The binder, a nanobody, covers a helical surface on a metal-sensing transcriptional repressor from an unclassified Leptolyngbya, where nonpolar side chains lie among charged ones. Every structure and outcome here is a computer prediction, with no laboratory measurement behind it.

Target sequence: MKTPPTPHCPDHQRRLRAVVKRLVIELGHLEHSLADGLQDANIRAAATGLDTAIDCLNEHLANCRDRAAHRAA

Starting nanobody: QVQLVETGGGLVQAGGSLRLSCAASGNILTIRIMGWFRQAPGKQRELVAAIALLGKTKYADSVKGRFTISRDNTKGSVYLQMNSLKPEDTAVYYCAAADATGGWYDYDYWGRGTQVTVSS

Computed backbone of the complex, before any changes:
């Protein structure tokens, strides 16, 4: 049907989970900078944007799990 | 792996206060959300309060205004200040943590729980 990589491929899901984990670690670093008093508007905007990106990736991964579970059944 | 250890539970009179603490250890850098759940006899376990890395919080309606969750991201600790306690707050309280791919309602790690009993 589609010639592109399937969204339920285990290697792609594993890579995206690793990306999410790295982004959460970096979000922690940005939060630490904010807590230490670096109250820059751009740093806060970056942290908020990173948090949103994590949500988007997690939504994608949730849809992949639903598709994989349905196919295996 | 992440281990969660709760402390601070006990017996308290109605109107009193307790502060619960949860220490997280292990691979905690990927923990995005931490929270407190409770389960009373004969009831389902319910979310009490949760806090995310950037400080956003969620509370059950029944505890809003009385309970305050806080987090020390450096130590991987989360705290629950419980004021104006009522007998209906009696339950086993569980600390929980959501890994990077979890959410506000999908928790991967759980403590063993600590009993809170509020007497009349």
């Amino acid at each position: 049907m589609k010639t592109p990589p399937t969204p339920h491929c285990p290697d792609h899901q594993r890579r995206l989970r690793a990306v999410v984990k790295r982004l959460v670690i970096e979000l922690g670093h940005l939060e630490h900078s904010l807590a230490d008093g670096l109250q820059d508007a751009n740093i806060r905007a970056a942290a908020t944007g990173l948090d949103t990106a994590i949500d988007c990736l997690n939504e994608h991964l949730a849809n992949c799990r639903d598709r994989a579970a349905h196919r295996a059944a | 792996q992440v281990q969660l250890v709760e402390t601070g539970g006990g017996l308290v009179q109605a109107g009193g206060s307790l502060r619960l603490s949860c220490a997280a250890s292990g691979n905690i850098l990927t923990i995005r959300i931490m929270g407190w759940f409770r389960q009373a006899p004969g009831k389902q376990r319910e979310l009490v309060a949760a806090i995310a890395l950037l400080g956003k919080t969620k509370y059950a309606d029944s505890v809003k205004g009385r309970f305050t969750i806080s987090r020390d991201n450096t130590k991987g600790s989360v705290y629950l200040q419980m004021n104006s306690l009522k007998p209906e707050d009696t339950a086993v309280y569980y600390c929980a943590a959501a890994d990077a791919t979890g959410g506000w309602y999908d928790y991967d790690y759980w403590g063993r729980g600590t009993q809170v009993t509020v007497s009349s």

Numbering runs sequentially along each chain and follows no antibody scheme. Residues belong to the binder unless marked as the target's. Each design is made from, and compared with, the best one so far, called the parent sequence.

Q: Do Thr30 to Asp, Ile31 to Trp and Ala100 to Leu improve binding, or are they a liability?

A: They are a large predicted liability. In the parent, CDR1's Thr30 rests on target Lys21 and Ile25, Ile31 grazes target Val24, and CDR3's Ala100 meets target Val20, Lys21 and Val24. The variant has no reliable pose, so the cause is unclear.

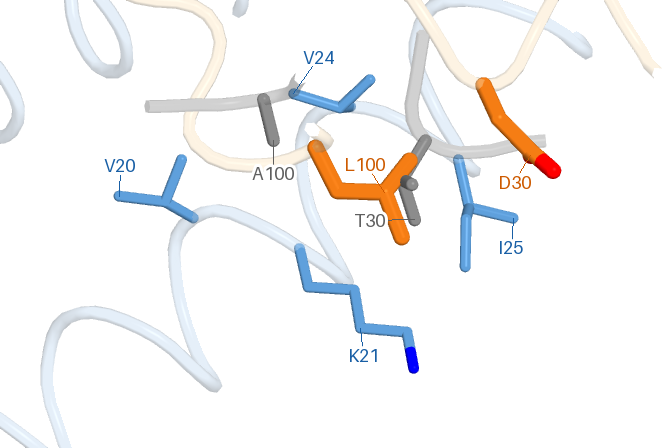
Ala100 to Leu and Thr30 to Asp near target Val20, Lys21, Val24 and Ile25, with old side chains gray, new ones orange and target residues blue. Throughout, dashed lines are the polar contacts of just the one model drawn; only those that persist from model to model count as bonds in the text.

Q: True or false: Arg32 to Tyr, Leu53 to Tyr and Leu54 to Thr change binding very little.

A: False; predicted binding deteriorates sharply. The parent's Arg32 forms salt bridges with target Asp51 and Asp55, and both CDR2 leucines lie against target Leu27. All three change at once, and no dependable pose emerges.

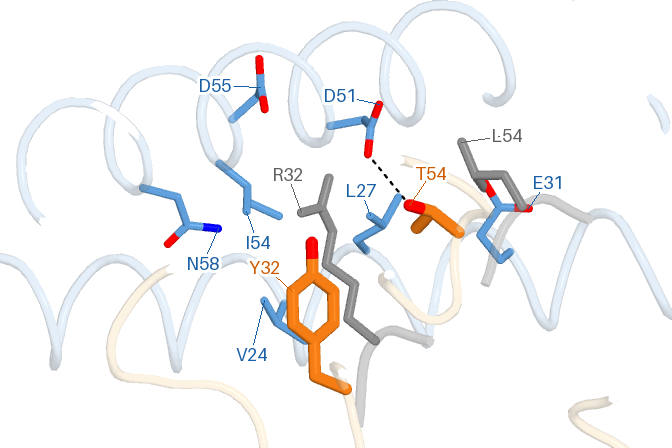
Arg32 to Tyr and Leu54 to Thr near target Leu27, Asp51 and Asp55.

Q: Do Ile31 to Glu, Arg32 to Gln and Leu54 to Ile leave binding unchanged?

A: No, modelled binding goes far down, and the docking is uncertain. The swaps remove a positive charge and add a negative one near an acidic patch, and reshape a packing side chain. Any of these could matter.

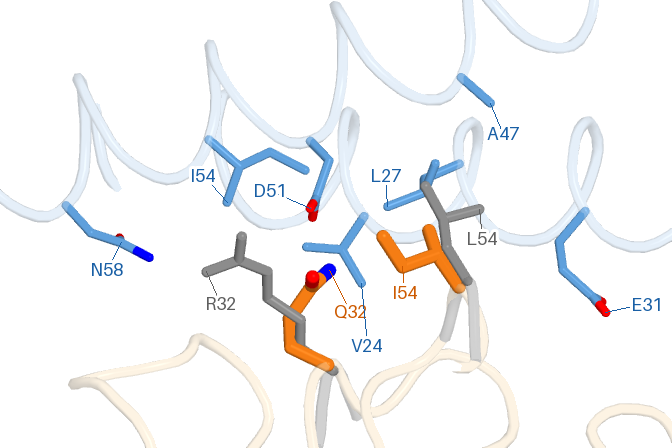
Leu54 to Ile and Arg32 to Gln, overlaid on the parent's pose, near target Leu27, Glu31 and Asp51.

Q: Assess whether Ala98 to Pro, Asp99 to Asn, Ala100 to Pro and Thr101 to Gln damage binding.

A: They don't; predicted binding is stable. Pro100 keeps the backbone hydrogen bond to target Asn58, and Gln101 still meets target Arg17. Both lose target Val20, while Trp104 gains a hydrogen bond to target Asp55. The parent stays.

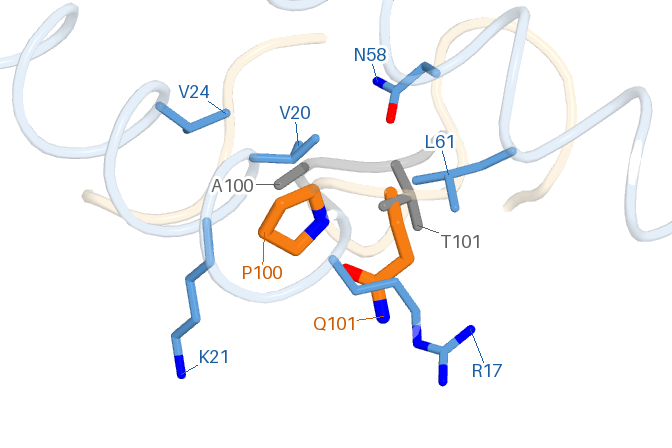
Ala100 to Pro and Thr101 to Gln near target Arg17, Val20 and Asn58.

Q: Is the design with Leu29 to Ile, Thr30 to Arg, Ile31 to Val and Arg32 to Ser a stronger binder?

A: No, it is predicted to be much weaker. This CDR1 stretch covers target Lys21, Val24 and Ile25 and supplies the Arg32 salt bridges. Rewriting it leaves no trustworthy pose and no single swap to blame.

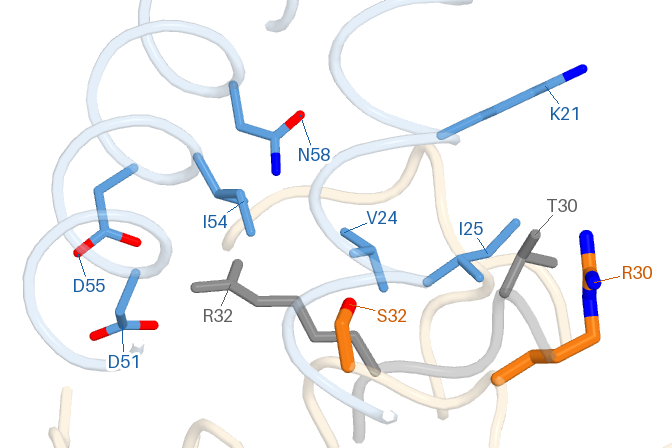
Arg32 to Ser and Thr30 to Arg near target Lys21, Ile25, Asp51 and Asp55.

Q: Do Leu29 to Ser, Ala52 to Lys, Ala98 to Pro and Thr101 to Asn help or hinder binding?

A: Neither; the prediction is neutral. Lys52 adds salt bridges to target Asp51 and Asp55, which Ala52 does not reach. Meanwhile, positions 29 and 30 leave target Ile25, and Ala100 leaves target Val20 and Val24. Gains and losses may cancel, and nothing carries forward.

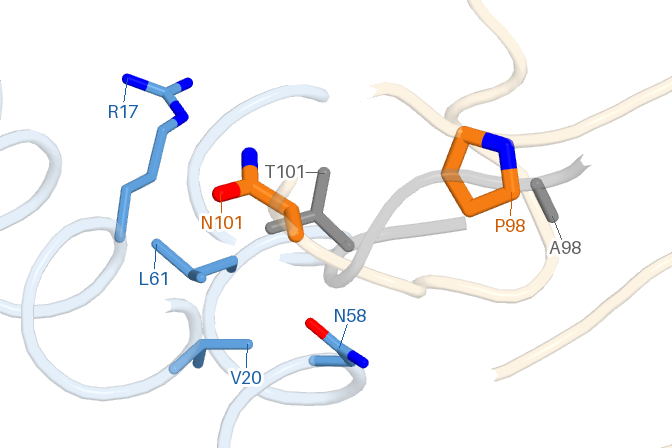
Thr101 to Asn and Ala98 to Pro near target Arg17, Val20 and Asn58.

Q: True or false: Leu29 to Met, Ile31 to Val and Leu53 to Phe make little difference to binding.

A: False; computed binding falls steeply, with no convincing pose. All three stay nonpolar, so shape may be the problem, perhaps where a ring replaces Leu53 against target Leu27.

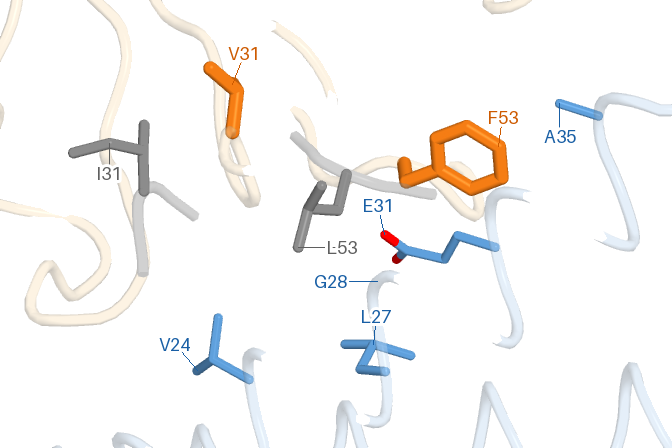
Leu53 to Phe and Ile31 to Val near target Val24, Leu27 and Gly28.

Q: Do Leu29 to Glu, Thr101 to Tyr and Gly103 to Asp leave binding unchanged?

A: Yes, essentially unchanged in the prediction. Glu29 lies on target Ile25 as leucine does, and Asp103 finds no lasting partner. Tyr101 adds contact with target Lys21 and a hydrogen bond to the target's Arg17 backbone, without net benefit. The parent stays.

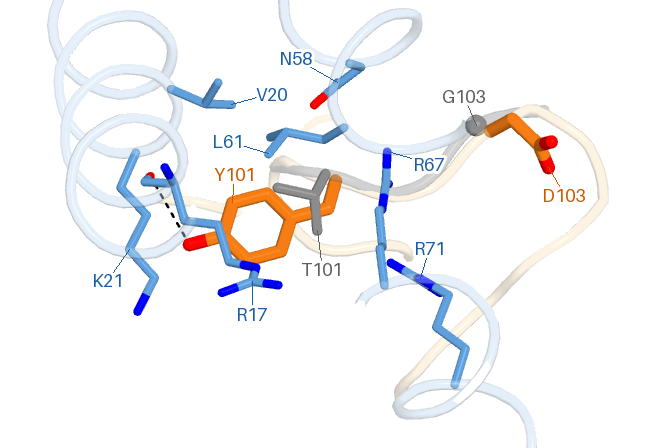
Thr101 to Tyr and Gly103 to Asp near target Arg17, Val20 and Lys21.

Q: Assess whether Leu29 to Arg, Arg32 to Tyr, Ala52 to Arg and Asp99 to Glu damage binding.

A: They don't; predicted binding improves, and this becomes the parent sequence. Tyr32 packs against target Val24, Asp51 and Ile54 and hydrogen-bonds to that aspartate. Arg52 takes over the salt bridge to target Asp55, Glu99 pairs with target Lys21, and Arg29 only brushes target Val24 and Ile25. Dividing Arg32's job between a ring and a new positive charge may help, though no swap is isolated.

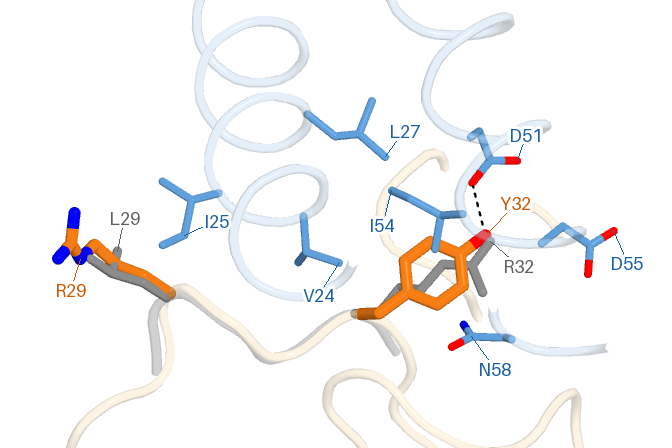
Arg32 to Tyr and Leu29 to Arg near target Val24, Ile25, Asp51 and Ile54.

Q: Is the Leu53 to Arg design a stronger binder?

A: No, it is expected to be far weaker, and its placement becomes unreliable. Leu53 packs against target Leu27, and a long, charged side chain probably suits that nonpolar contact poorly.

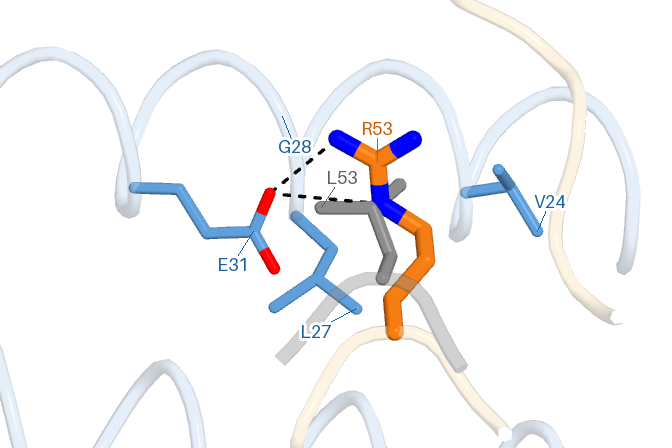
Leu53 to Arg near target Leu27, Gly28 and Glu31.

Q: Does Thr101 to Gly improve binding, or is it a liability?

A: It improves predicted binding and joins the parent sequence. Glycine gives up contact with target Arg17 but keeps the backbone hydrogen bond to target Asn58, and Arg52 now also packs against target Asp55. Losing the side chain may let the loop settle more comfortably.

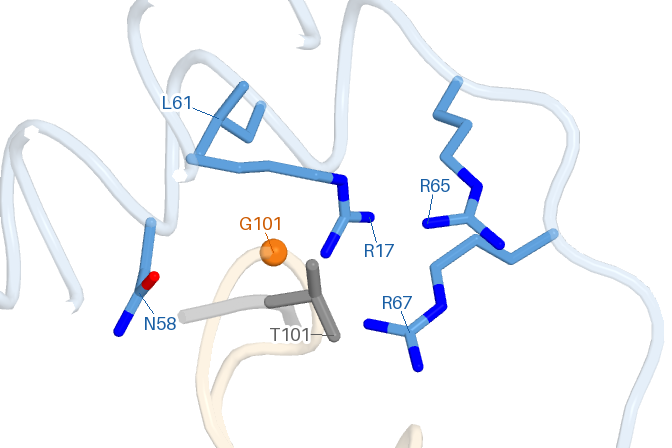
Thr101 to Gly near target Arg17 and Asn58.

Q: True or false: Thr30 to Tyr, Leu54 to Ser, Glu99 to Thr and Tyr109 to Lys barely alter binding.

A: False; modelled binding deteriorates greatly, and the pose shifts. Ser54 keeps only target Asp51, losing target Glu31 and Ala47. Positions 30 and 99 both let go of target Lys21, and framework Asn73 loses its hydrogen bond to target Glu31. These losses plausibly add up.

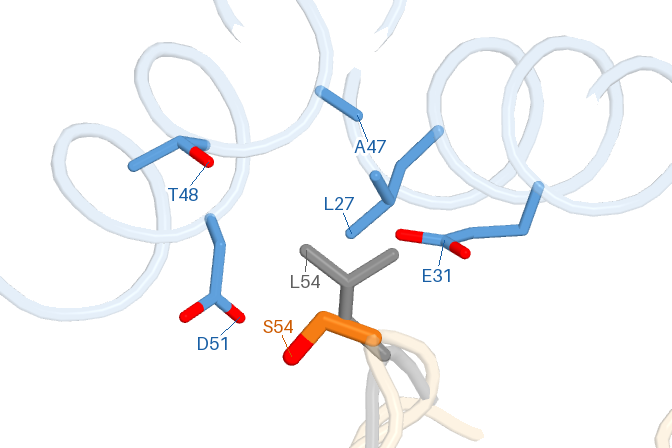
Leu54 to Ser near target Glu31, Ala47 and Asp51.

Q: Do Tyr32 to Phe, Gly101 to His and Tyr107 to Leu leave binding unchanged?

A: No, predicted binding goes down. Phe32 keeps the packing but lacks the hydroxyl that bonds to target Asp51. His101 meets target Arg17 but loses the backbone bond to target Asn58. Either loss could contribute; position 107 has no steady contact either way.

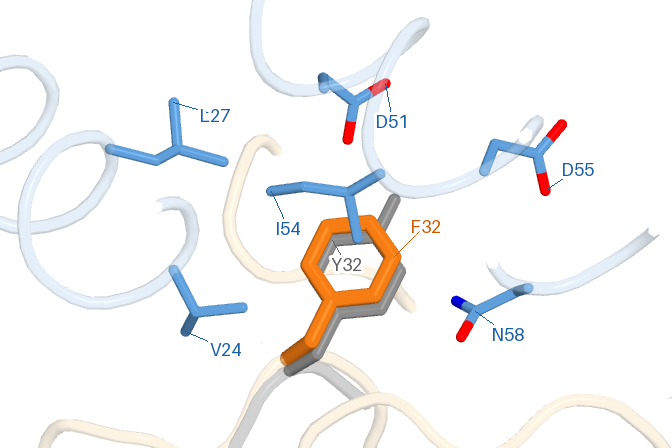
Tyr32 to Phe near target Val24, Leu27, Asp51 and Ile54.

Q: Assess whether Trp104 to Tyr damages binding.

A: It doesn't; computed binding is stable, and the parent stays. Neither ring makes lasting contact with the target from this CDR3 position.

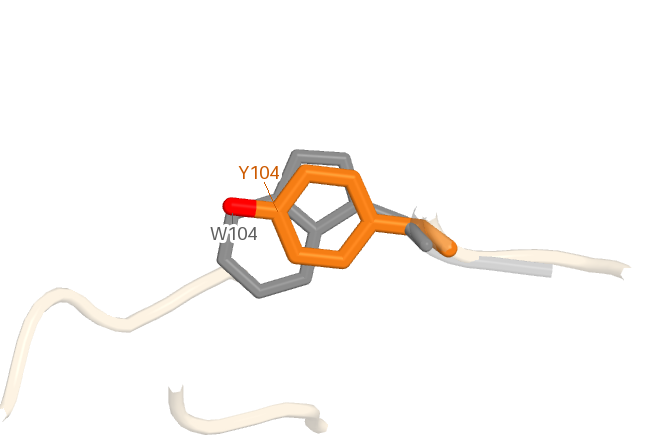
Trp104 to Tyr, with no target residue near enough to draw.

Q: Is the design with Ala98 to Pro, Trp104 to Tyr and Tyr105 to Asp a stronger binder?

A: Yes, it is predicted to be stronger and becomes the parent sequence. Pro98 makes no steady contact, Tyr104 grazes target Asp55, and Asp105 grazes target Ala62 and Arg65. The pose shifts, however: Arg29 gains a salt bridge to target Glu31 and packs against target Gly28 and His32, while Thr30 leaves target Lys21 and Ile25. The benefit may come from this repositioning.

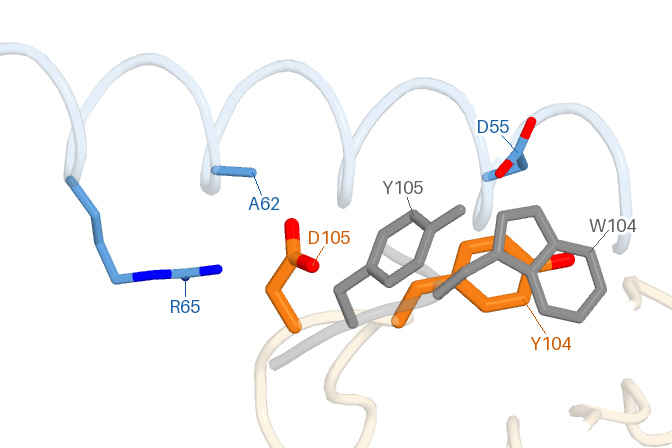
Tyr105 to Asp and Trp104 to Tyr near target Asp55, Ala62 and Arg65.

Q: Is Arg52 to His an improvement or a liability?

A: It is a predicted liability. Arg52 forms salt bridges with target Asp51 and Asp55, which the shorter, mostly uncharged histidine scarcely reaches. Lys56 picks up both bridges but apparently cannot compensate, and Gly101 loses its bond to target Asn58.

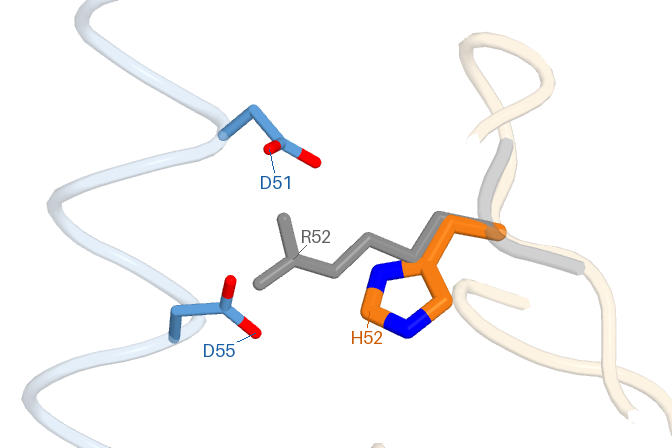
Arg52 to His near target Asp51 and Asp55.

Q: True or false: Tyr32 to Phe, Ala100 to Leu, Gly102 to Arg and Asp106 to Ser change binding very little.

A: True, as predicted, so the parent stays. Phe32 loses the hydrogen bonds to target Asp51, and Ser106 loses a salt bridge to target Arg65. Arg102 bonds to target Arg17 through the backbone but brings like charges together. Leu100 adds packing on target Val24 and Ile25, and Tyr104 gains contacts, perhaps offsetting the losses.

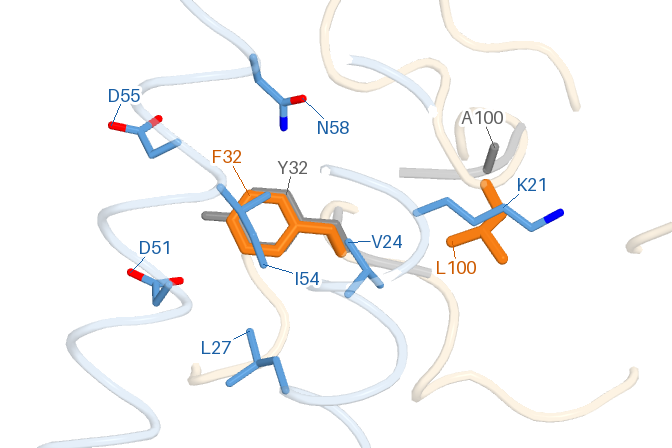
Tyr32 to Phe and Ala100 to Leu near target Lys21, Val24 and Asp51.

Q: Does Asp106 to Asn leave binding unchanged?

A: Yes, predicted binding holds, and the parent stays. Asn106 gives up the salt bridge to target Arg65, but neighboring Asp105 forms one instead, which probably covers the loss.

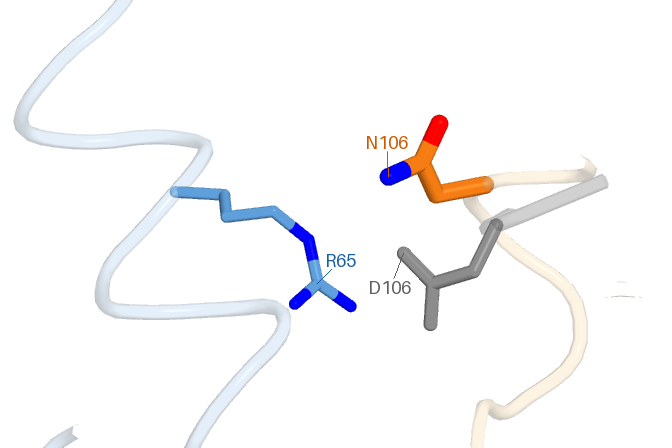
Asp106 to Asn near target Arg65.

The best design carries Leu29 to Arg, Arg32 to Tyr, Ala52 to Arg, Ala98 to Pro, Asp99 to Glu, Thr101 to Gly, Trp104 to Tyr and Tyr105 to Asp. It is predicted to bind far better than the start, with a confidently modelled interface.

Final sequence: QVQLVETGGGLVQAGGSLRLSCAASGNIRTIYIMGWFRQAPGKQRELVAAIRLLGKTKYADSVKGRFTISRDNTKGSVYLQMNSLKPEDTAVYYCAAPEAGGGYDDYDYWGRGTQVTVSS

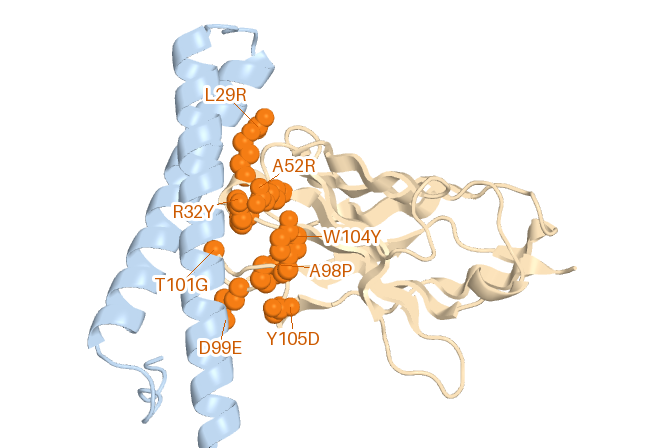
The final complex, with the target pale blue, the binder pale orange and side chains that differ from the start as orange spheres.

The predictions favor nonpolar packing on target Val24, Leu27 and Ile54, bordered by complementary charges. Leu53 and Leu54 cover target Leu27, and an aromatic ring at 32 spans all three residues. Tyrosine there adds hydrogen bonds to target Asp51, though phenylalanine is tolerated in one combination. Arg52 suits target Asp51 and Asp55, while Arg29 and Asn73 engage target Glu31. In CDR3, the predictions favor Gly101, whose backbone bonds to target Asn58, and an aspartate at 105 or 106 can pair with target Arg65.

The clearest swaps to avoid are arginine at 53 and histidine at 52. Every design that alters Ile31, Leu53 or Leu54 is predicted to bind far worse, although only Leu53 is tested alone.